Reading a VapC Interface Through a Small Helical Binder

The target here is Ribonuclease VapC from Gammaproteobacteria, though the sequence used may be one domain of it. VapC proteins are the toxin halves of bacterial toxin-antitoxin pairs, and they act by cutting RNA. The binder is a 64-residue minibinder, and the question is which of its side chains matter against this surface, and why.

Target sequence: MYLLDTNILSEVVRRHPDAGVVRRLGENTSASLFGSAVTRYELRYGAALRDDADDFWARIADQLLPLVTWVPVTQAVAERAGVLAASLRRQGRPCGSLDPLLAATALEAGLILVTRNTRHFEPVPGIAVENWFAAD

Starting binder sequence: MTKEELAQIFKEELEKVDQEFAMISLLPYIIYARKSPEFTEKEKKEVMERFFDIFFDYLERKSQ

Predicted starting complex, target first:
Amino acid sequence: MYLLDTNILSEVVRRHPDAGVVRRLGENTSASLFGSAVTRYELRYGAALRDDADDFWARIADQLLPLVTWVPVTQAVAERAGVLAASLRRQGRPCGSLDPLLAATALEAGLILVTRNTRHFEPVPGIAVENWFAAD
Amino acid sequence: MTKEELAQIFKEELEKVDQEFAMISLLPYIIYARKSPEFTEKEKKEVMERFFDIFFDYLERKSQ
Repeated sequence: MYLLDTNILSEVVRRHPDAGVVRRLGENTSASLFGSAVTRYELRYGAALRDDADDFWARIADQLLPLVTWVPVTQAVAERAGVLAASLRRQGRPCGSLDPLLAATALEAGLILVTRNTRHFEPVPGIAVENWFAAD
Repeated sequence: MTKEELAQIFKEELEKVDQEFAMISLLPYIIYARKSPEFTEKEKKEVMERFFDIFFDYLERKSQ
């Protein structure tokens, strides 16, 4: 069961998607694929930056968002993310501002995090991480 | 529906879609192949590879 990061989901709507991402998404059923509310925020933000923002988002909402089960940022996830972020800071391990929320979601739900940025999550205890990009 | 008929339908669909969303068109064909009671396990793998090949050939044509 997989939690897909923004870079994996946004690959679906690229003109030349990575072959590894294509194959792994095709090999998995939508029942095994999850997305964080954090990722939904990032997808909405990226769409909002386009000149065709409203039309592009309508297509994303119709065709991309249904491919996964969306997981909320619960109180438990938020609290675990806070502890993770503090721990990573004390270790001198920089990560994206949203990365602790994504990691905490994966840990709380028992999901494998799929991301291009596997090094960002290496110091997170107990996390399972995969990179589906063939070009990496 | 035969695997050849389905492959032709997919090829025709790909010519009609926006390239940015073409991958989404692939997924129903992969799911159909995986779940079809008409195919042996060997045939399922062959049909899935056929759909991946059709999609990657499409992308290659679009990059020229």

The structures are computed models, and each effect reported below rests on an interface score from a structure prediction model, not on a laboratory measurement. Whether any of these designs really binds is unknown.

In the starting model, the binder met the target through a loop and the two helices that follow it. The loop was mostly polar. Asp18 formed a salt bridge with the target's Arg59, Gln19 hydrogen-bonded to Arg15 and His16, and Glu20 formed a salt bridge with Arg50. Phe21, at the end of this stretch, lay against Val13, Phe56, Arg59 and Ile60. Helix 2 brought Met23, Ile24, Leu27 and Ile30 to a greasy strip of the target that included Val12, Leu25 and Leu67, while Arg34 reached the target's backbone at Gly26. Helix 3 added Phe52, Phe55, Phe56 and Leu59 around Pro17, Ala19 and Val22, with Glu49 paired to Arg23. This design was the first baseline. Each variant was compared with the running baseline and replaced it only if it was predicted to do better.

The first variant combined R34E + F56Y. Arg34, on helix 2, used its side chain to hydrogen-bond to the backbone of the target's Gly26 and also rested against Thr29. Phe56, on helix 3, sat against Ala19, Val22 and Arg23. The predicted outcome for R34E + F56Y was a large loss of affinity, so the baseline stayed as it was. The model gave no reliable placement for either new side chain, which leaves no new contacts to read. R34E reverses a charge and F56Y adds a polar hydroxyl to a greasy ring. Either could plausibly hurt, but the pair doesn't show which did.

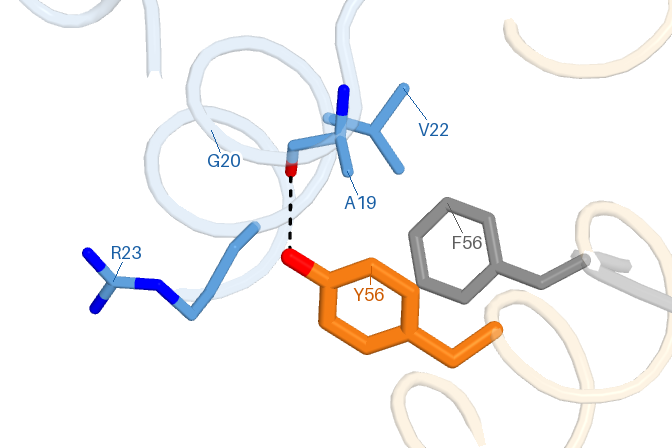
Close-up of F56Y near the target's Ala19, Gly20, Val22 and Arg23, with the old side chain in gray, the new one in orange and the target's residues in blue. In every panel, a dashed line is a polar contact in that particular model; only those that persist from model to model count as bonds in the text.

Next came E20R + F56M. Glu20, in the loop, held a salt bridge with the target's Arg50, and Phe56 filled the same spot by Ala19, Val22 and Arg23. The E20R + F56M variant was predicted to bind the target much worse, and the baseline was kept. Again the new side chains had no dependable position. E20R probably set positive charge against positive charge near Arg50, while F56M swapped an aromatic ring for a flexible chain, and the two effects can't be separated here.

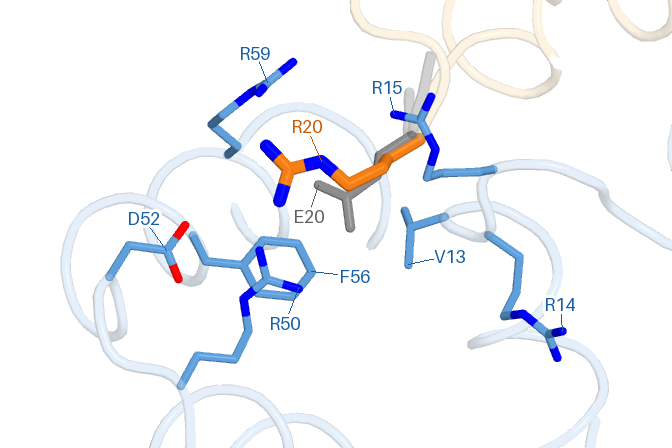
Close-up of E20R, laid onto the earlier design's pose, with the target's Arg14, Arg15, Arg50 and Arg59 among the residues drawn.

The next variant, D18E + Q19E, changed two neighbors in the loop. Asp18 formed a salt bridge with the target's Arg59. Gln19 hydrogen-bonded through its side chain to the backbone of Arg15, made further hydrogen bonds with Arg15 and His16, and lay against Arg15. Once D18E + Q19E was in the sequence, predicted affinity was much lower, and the baseline didn't change. The new pose was too uncertain to interpret. D18E keeps the negative charge but lengthens the side chain, and Q19E adds a charge, so the loop may be sensitive to length as well as to charge.

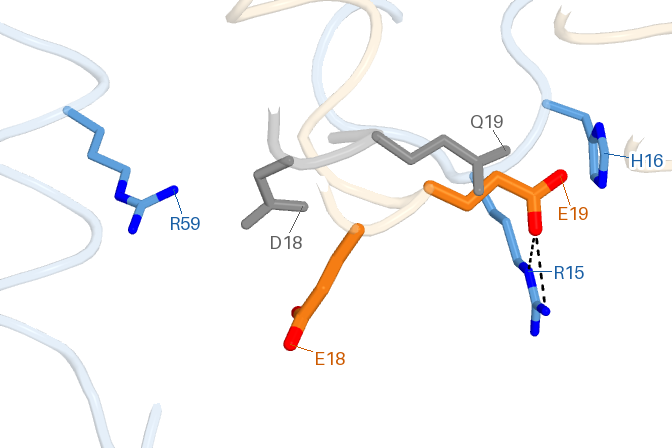
Close-up of Q19E and D18E beside the target's Arg15, His16 and Arg59.

E20I was then tried alone. It replaced the loop glutamate that paired with the target's Arg50 with a greasy, uncharged side chain. Judged against the baseline, E20I was predicted to confer strongly diminished binding to the target, and it was not carried forward. Ile20 had no trustworthy placement. With only one mutation, though, the loss can be assigned to this position. The likely reason is that isoleucine cannot offer the negative charge that suits Arg50.

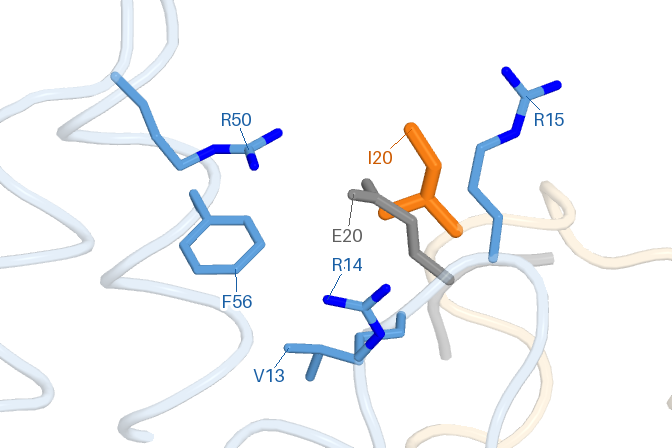
Close-up of E20I with the target's Val13, Arg14, Arg15, Arg50 and Phe56.

F21R + E49F altered the loop and helix 3 together. Phe21 lay against the target's Val13, Phe56, Arg59 and Ile60, and Glu49 formed a salt bridge with Arg23. The predicted outcome for F21R + E49F was a large loss of affinity, and the baseline stood. Neither replacement settled into a confident position. The pair put a positive charge where a greasy ring had been, close to Arg59, and removed the negative charge facing Arg23. Both changes look unfavorable on paper, but their shares are unknown.

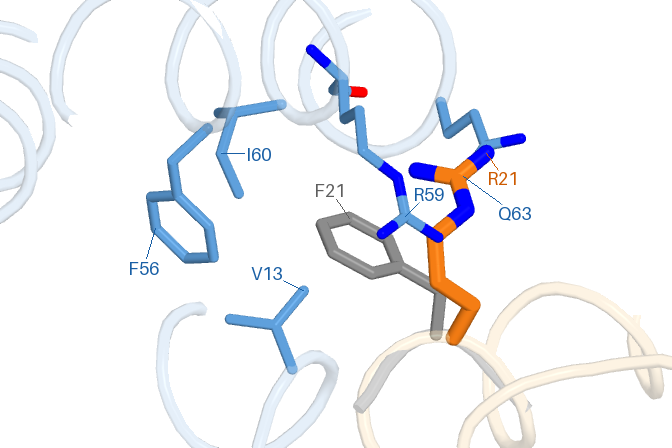
Close-up of F21R, laid onto the earlier design's pose, with the target's Val13, Phe56, Arg59, Ile60 and Gln63.

I31E changed a helix 2 residue that had no lasting contact with the target. The I31E variant was predicted to bind the target better, and it became the new baseline. Glu31 made only a faint contact with the target's Thr29, too little to explain the gain with any confidence. One possible reason is that a large greasy side chain without a partner on the target was a poor fit for this position.

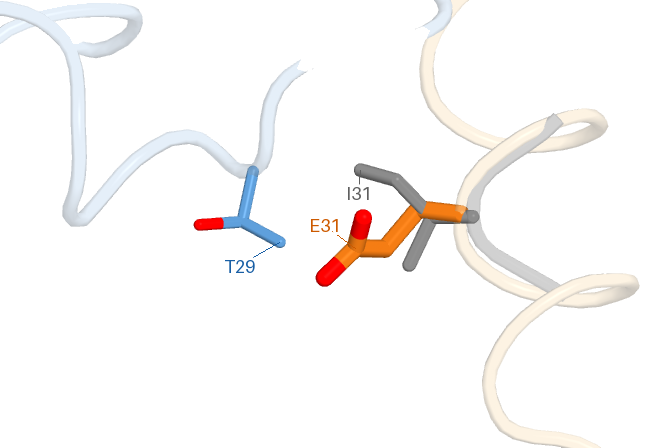
Close-up of I31E near the target's Thr29.

R50E, on helix 3, reversed the charge of another residue that didn't touch the target. Once R50E was in the sequence, predicted affinity was essentially unchanged, so the baseline remained the I31E design. Glu50 made no lasting contact either. That probably explains the result, since even a full charge reversal may count for little where no target residue is close by.

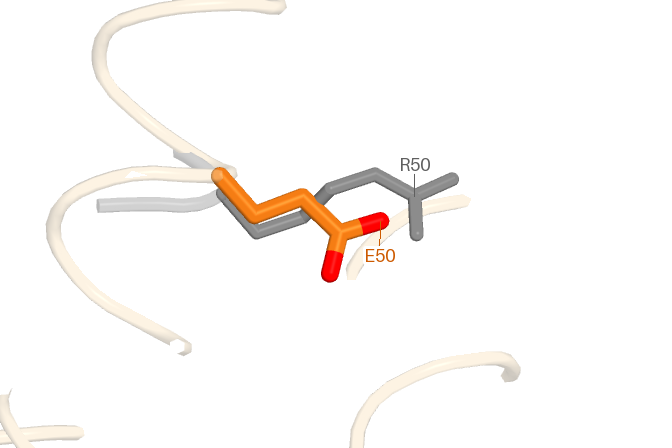
Close-up of R50E, with no target residue close enough to be drawn.

Q19E now appeared without D18E. In the baseline, Gln19 still held its hydrogen bonds to the target's Arg15, including one to the backbone, and to His16. Judged against the baseline, Q19E was predicted to confer diminished binding to the target, and it was set aside. Glu19 did form a salt bridge with Arg15, but the hydrogen bonds were gone. The likely reading is that one new charge pair didn't make up for the several polar contacts that glutamine had made.

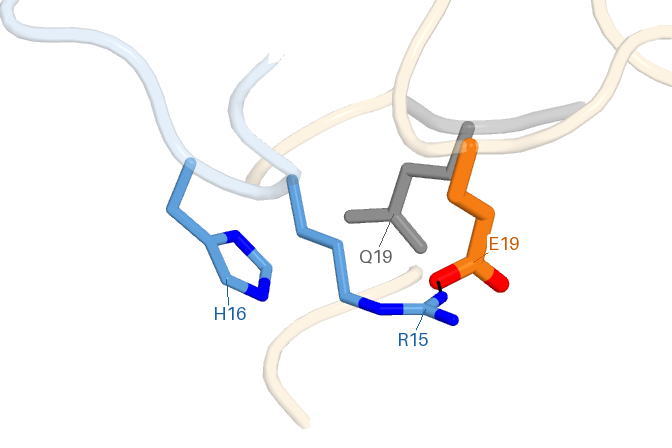
Close-up of Q19E with the target's Arg15 and His16.

L59N was made near the end of helix 3, where Leu59 sat against the target's Pro17. The predicted outcome for L59N was a large loss of affinity, and the baseline was kept. Asn59 had no confident position. Asparagine is smaller and polar, so it was probably a poor substitute for leucine against the greasy face of a proline.

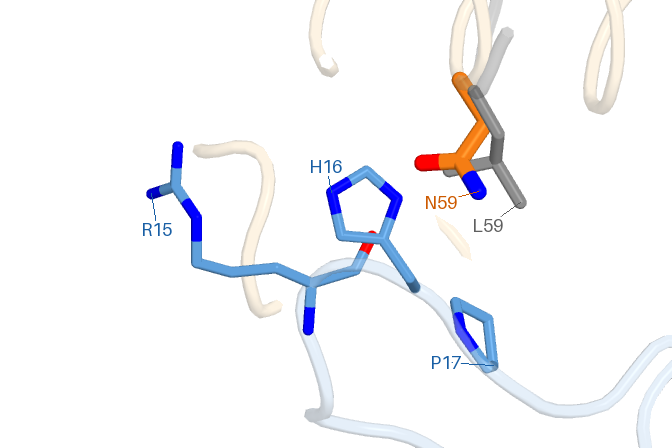
Close-up of L59N with the target's Arg15, His16 and Pro17.

E20I + L27P brought the isoleucine back at position 20 and added a proline in helix 2. In this baseline, Glu20 lay against the target's Arg15 as well as pairing with Arg50, and Leu27 rested on Leu67. The E20I + L27P variant was predicted to bind the target much worse, and the baseline didn't move. No clear pose emerged for either residue. E20I had already been costly alone, and proline tends to disrupt helices, but how much L27P added can't be told from this pair.

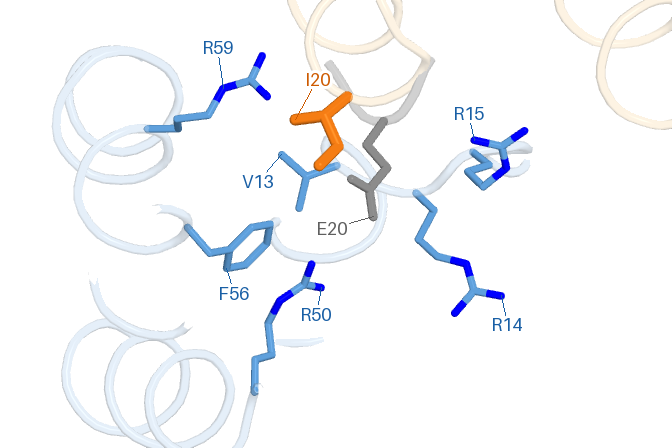
Close-up of E20I, laid onto the earlier design's pose, with the target's Val13, Arg14, Arg15, Arg50, Phe56 and Arg59.

S63Q lengthened a side chain at the tail of helix 3, where Ser63 only grazed the target's His16. Once S63Q was in the sequence, predicted affinity was about the same, so the mutation was not kept. Gln63 did lie more fully against His16. The extra contact was perhaps too marginal to matter so near the end of the chain.

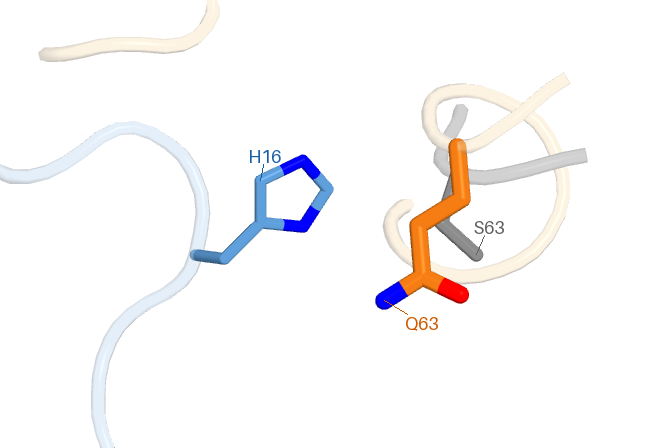
Close-up of S63Q beside the target's His16.

M23L + F51L paired a contact residue with one that had none. Met23, on helix 2, lay against the target's Val12, Pro17, Val22 and Leu25, while Phe51, on helix 3, had no lasting target contact. Judged against the baseline, M23L + F51L was predicted to confer improved binding to the target, and both mutations were carried forward. Leu23 kept Val12, Pro17 and Val22 but lost Leu25, and Leu51 still touched nothing on the target. Elsewhere, Glu20 gained a salt bridge with Arg15 and Phe21 lost its contact with Phe56. Leucine is less flexible than methionine, which may have helped at position 23, but the contacts don't settle the matter and neither mutation can claim the gain.

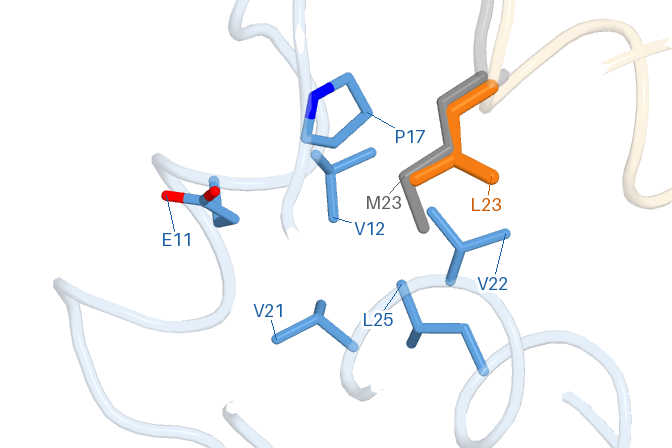
Close-up of M23L among the target's Glu11, Val12, Pro17, Val21, Val22 and Leu25.

P28R replaced a helix 2 proline that made no lasting contact with the target. The predicted outcome for P28R was a gain of affinity, and it joined the baseline. Arg28 made light contact with the target's Asp62 and Gln63, while the neighboring Leu27 lost its contact with Leu67. A positive charge near Asp62 is a reasonable explanation, though a tentative one given how slight the contact was.

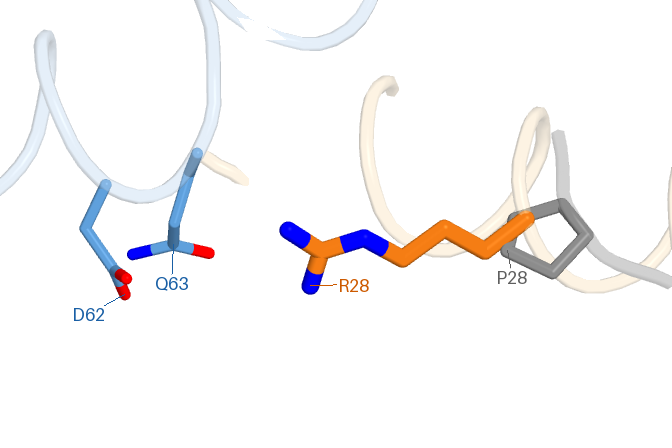
Close-up of P28R near the target's Asp62 and Gln63.

F52L trimmed an aromatic residue on helix 3 that lay against the target's Val22, Arg23 and Gly26. The F52L variant was predicted to bind the target about as well, so the baseline kept its phenylalanine. Leu52 only skimmed Val22 and Arg23, but Met48 gained contact with Glu27 and Phe56 with Arg23. Those gains may have offset the loss, and leucine is still greasy enough for this patch.

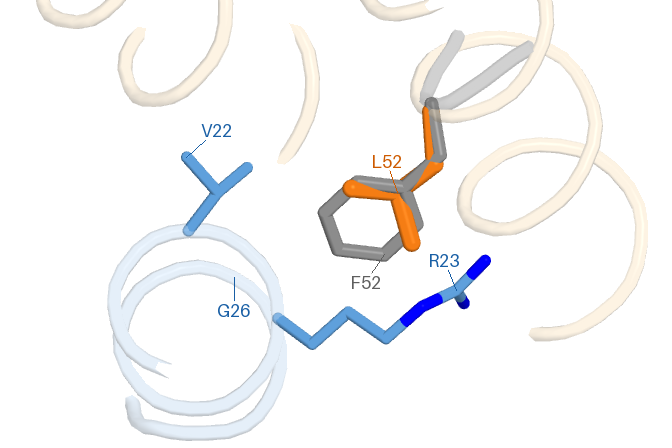
Close-up of F52L with the target's Val22, Arg23 and Gly26.

E31A revisited position 31, where Glu31 now hydrogen-bonded to the target's Thr29. Once E31A was in the sequence, predicted affinity was about the same, and the glutamate stayed. Ala31 made no lasting contact with the target. The hydrogen bond therefore seems to have contributed little, which fits the idea that losing the bulky isoleucine mattered more than what replaced it.

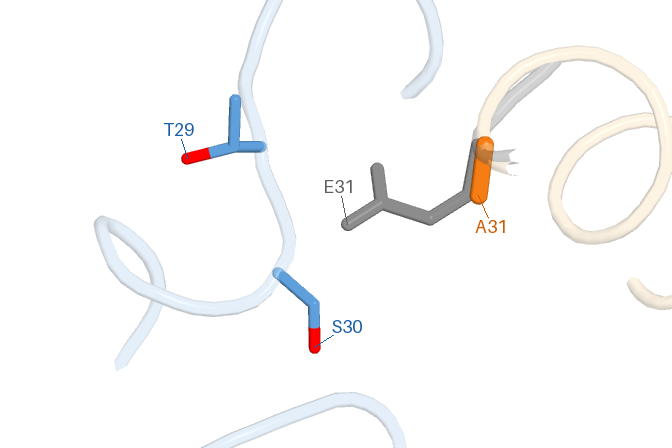
Close-up of E31A near the target's Thr29 and Ser30.

L59Y put a larger, aromatic side chain where Leu59 met the target's Pro17. Judged against the baseline, L59Y was predicted to confer diminished binding to the target, and it was not adopted. Tyr59 kept Pro17, added contact with His16 and hydrogen-bonded to the His16 backbone. On contacts alone it should have done well, so they don't explain the loss. The extra bulk may have carried a cost that the contact pattern doesn't show.

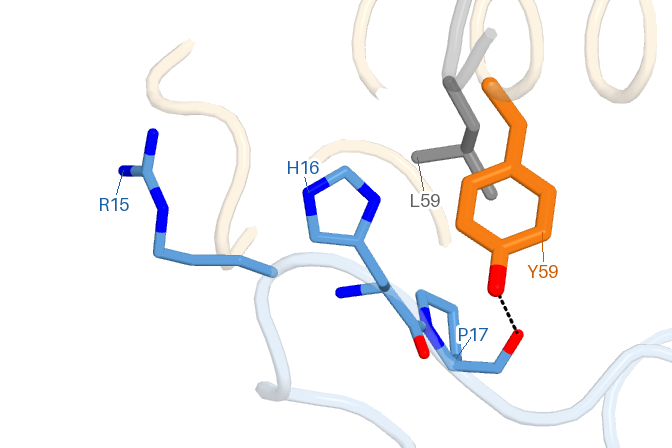
Close-up of L59Y with the target's Arg15, His16 and Pro17.

L27I exchanged one greasy helix 2 residue for another of the same size. Leu27 rested against the target's Leu25. The predicted outcome for L27I was no real change in affinity, and the baseline kept leucine. Ile27 held Leu25 and also reached Leu67. Phe56 gained contact with Arg23, while Phe21 lost Ile60. The similar size and greasiness of the two side chains probably account for the even result.

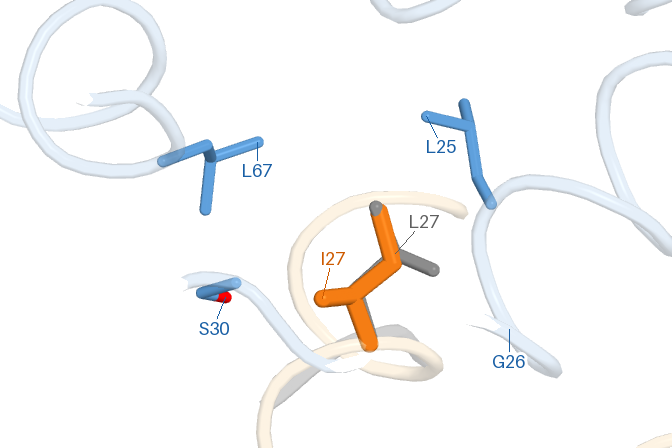
Close-up of L27I with the target's Leu25, Gly26, Ser30 and Leu67.

I24M + F56I changed a greasy residue on each helix. Ile24 sat against the target's Val12, Gln63 and Leu64, and Phe56 against Ala19 and Val22. The I24M + F56I variant was predicted to bind the target much worse, and the baseline was unchanged. Met24 kept all three of its partners, whereas Ile56 was left with a faint contact to Ala19, and Phe52 lost Gly26. The visible losses lie around position 56, where isoleucine lacks the breadth of an aromatic ring, but no variant tested the two mutations apart.

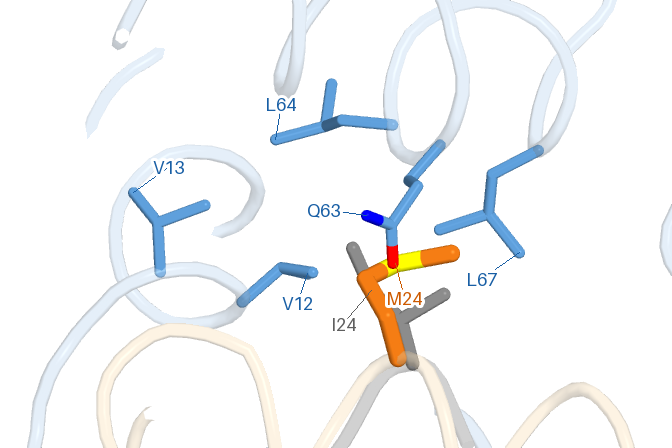
Close-up of I24M with the target's Val12, Val13, Gln63, Leu64 and Leu67.

The best design overall was therefore the baseline carrying I31E, M23L, F51L and P28R. It was predicted to bind far better than the starting design, with a confident modelled interface.

Final binder sequence: MTKEELAQIFKEELEKVDQEFALISLLRYIEYARKSPEFTEKEKKEVMERLFDIFFDYLERKSQ

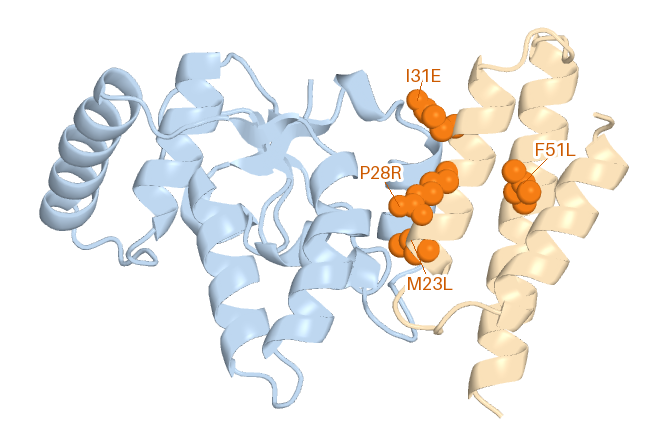
The whole final complex, with the target in pale blue, the binder in pale orange and the side chains that differ from the start shown as orange spheres.

What does this target want from a binder? The predictions favor a polar, carefully matched loop beside two greasy helix faces. The target's side of the loop contact is rich in arginine, and position 20 wants a negative charge there: isoleucine alone was very costly, and arginine failed in a pair. Position 19 favors glutamine, whose hydrogen bonds to Arg15 and His16 were worth more than a glutamate's salt bridge. Asp18 opposite Arg59 and Glu49 opposite Arg23 make chemical sense, but they were changed only alongside other residues, so their importance is less certain. The same caution applies to Phe21.

On the helices, position 59 favors leucine against Pro17, since both asparagine and tyrosine did worse. Phe56 is best left aromatic and free of polar groups, although all three of its replacements were tested in pairs. Positions 27 and 52 are more forgiving: isoleucine served as well as leucine at 27, and leucine as well as phenylalanine at 52. Leucine is a sound choice at 23, with the doubt that it arrived together with F51L. Arg34, which reaches the Gly26 backbone, is worth keeping, though it too was tested only in a pair.

At the edges, the predictions favor avoiding a bulky greasy residue at position 31, where glutamate and alanine did equally well, and placing a positive charge at 28, near Asp62. Changes at 50 and 63 made little difference. The broader lesson is that an added contact is not always a gain: Glu19, Tyr59 and Gln63 all made new ones, and none was predicted to improve binding.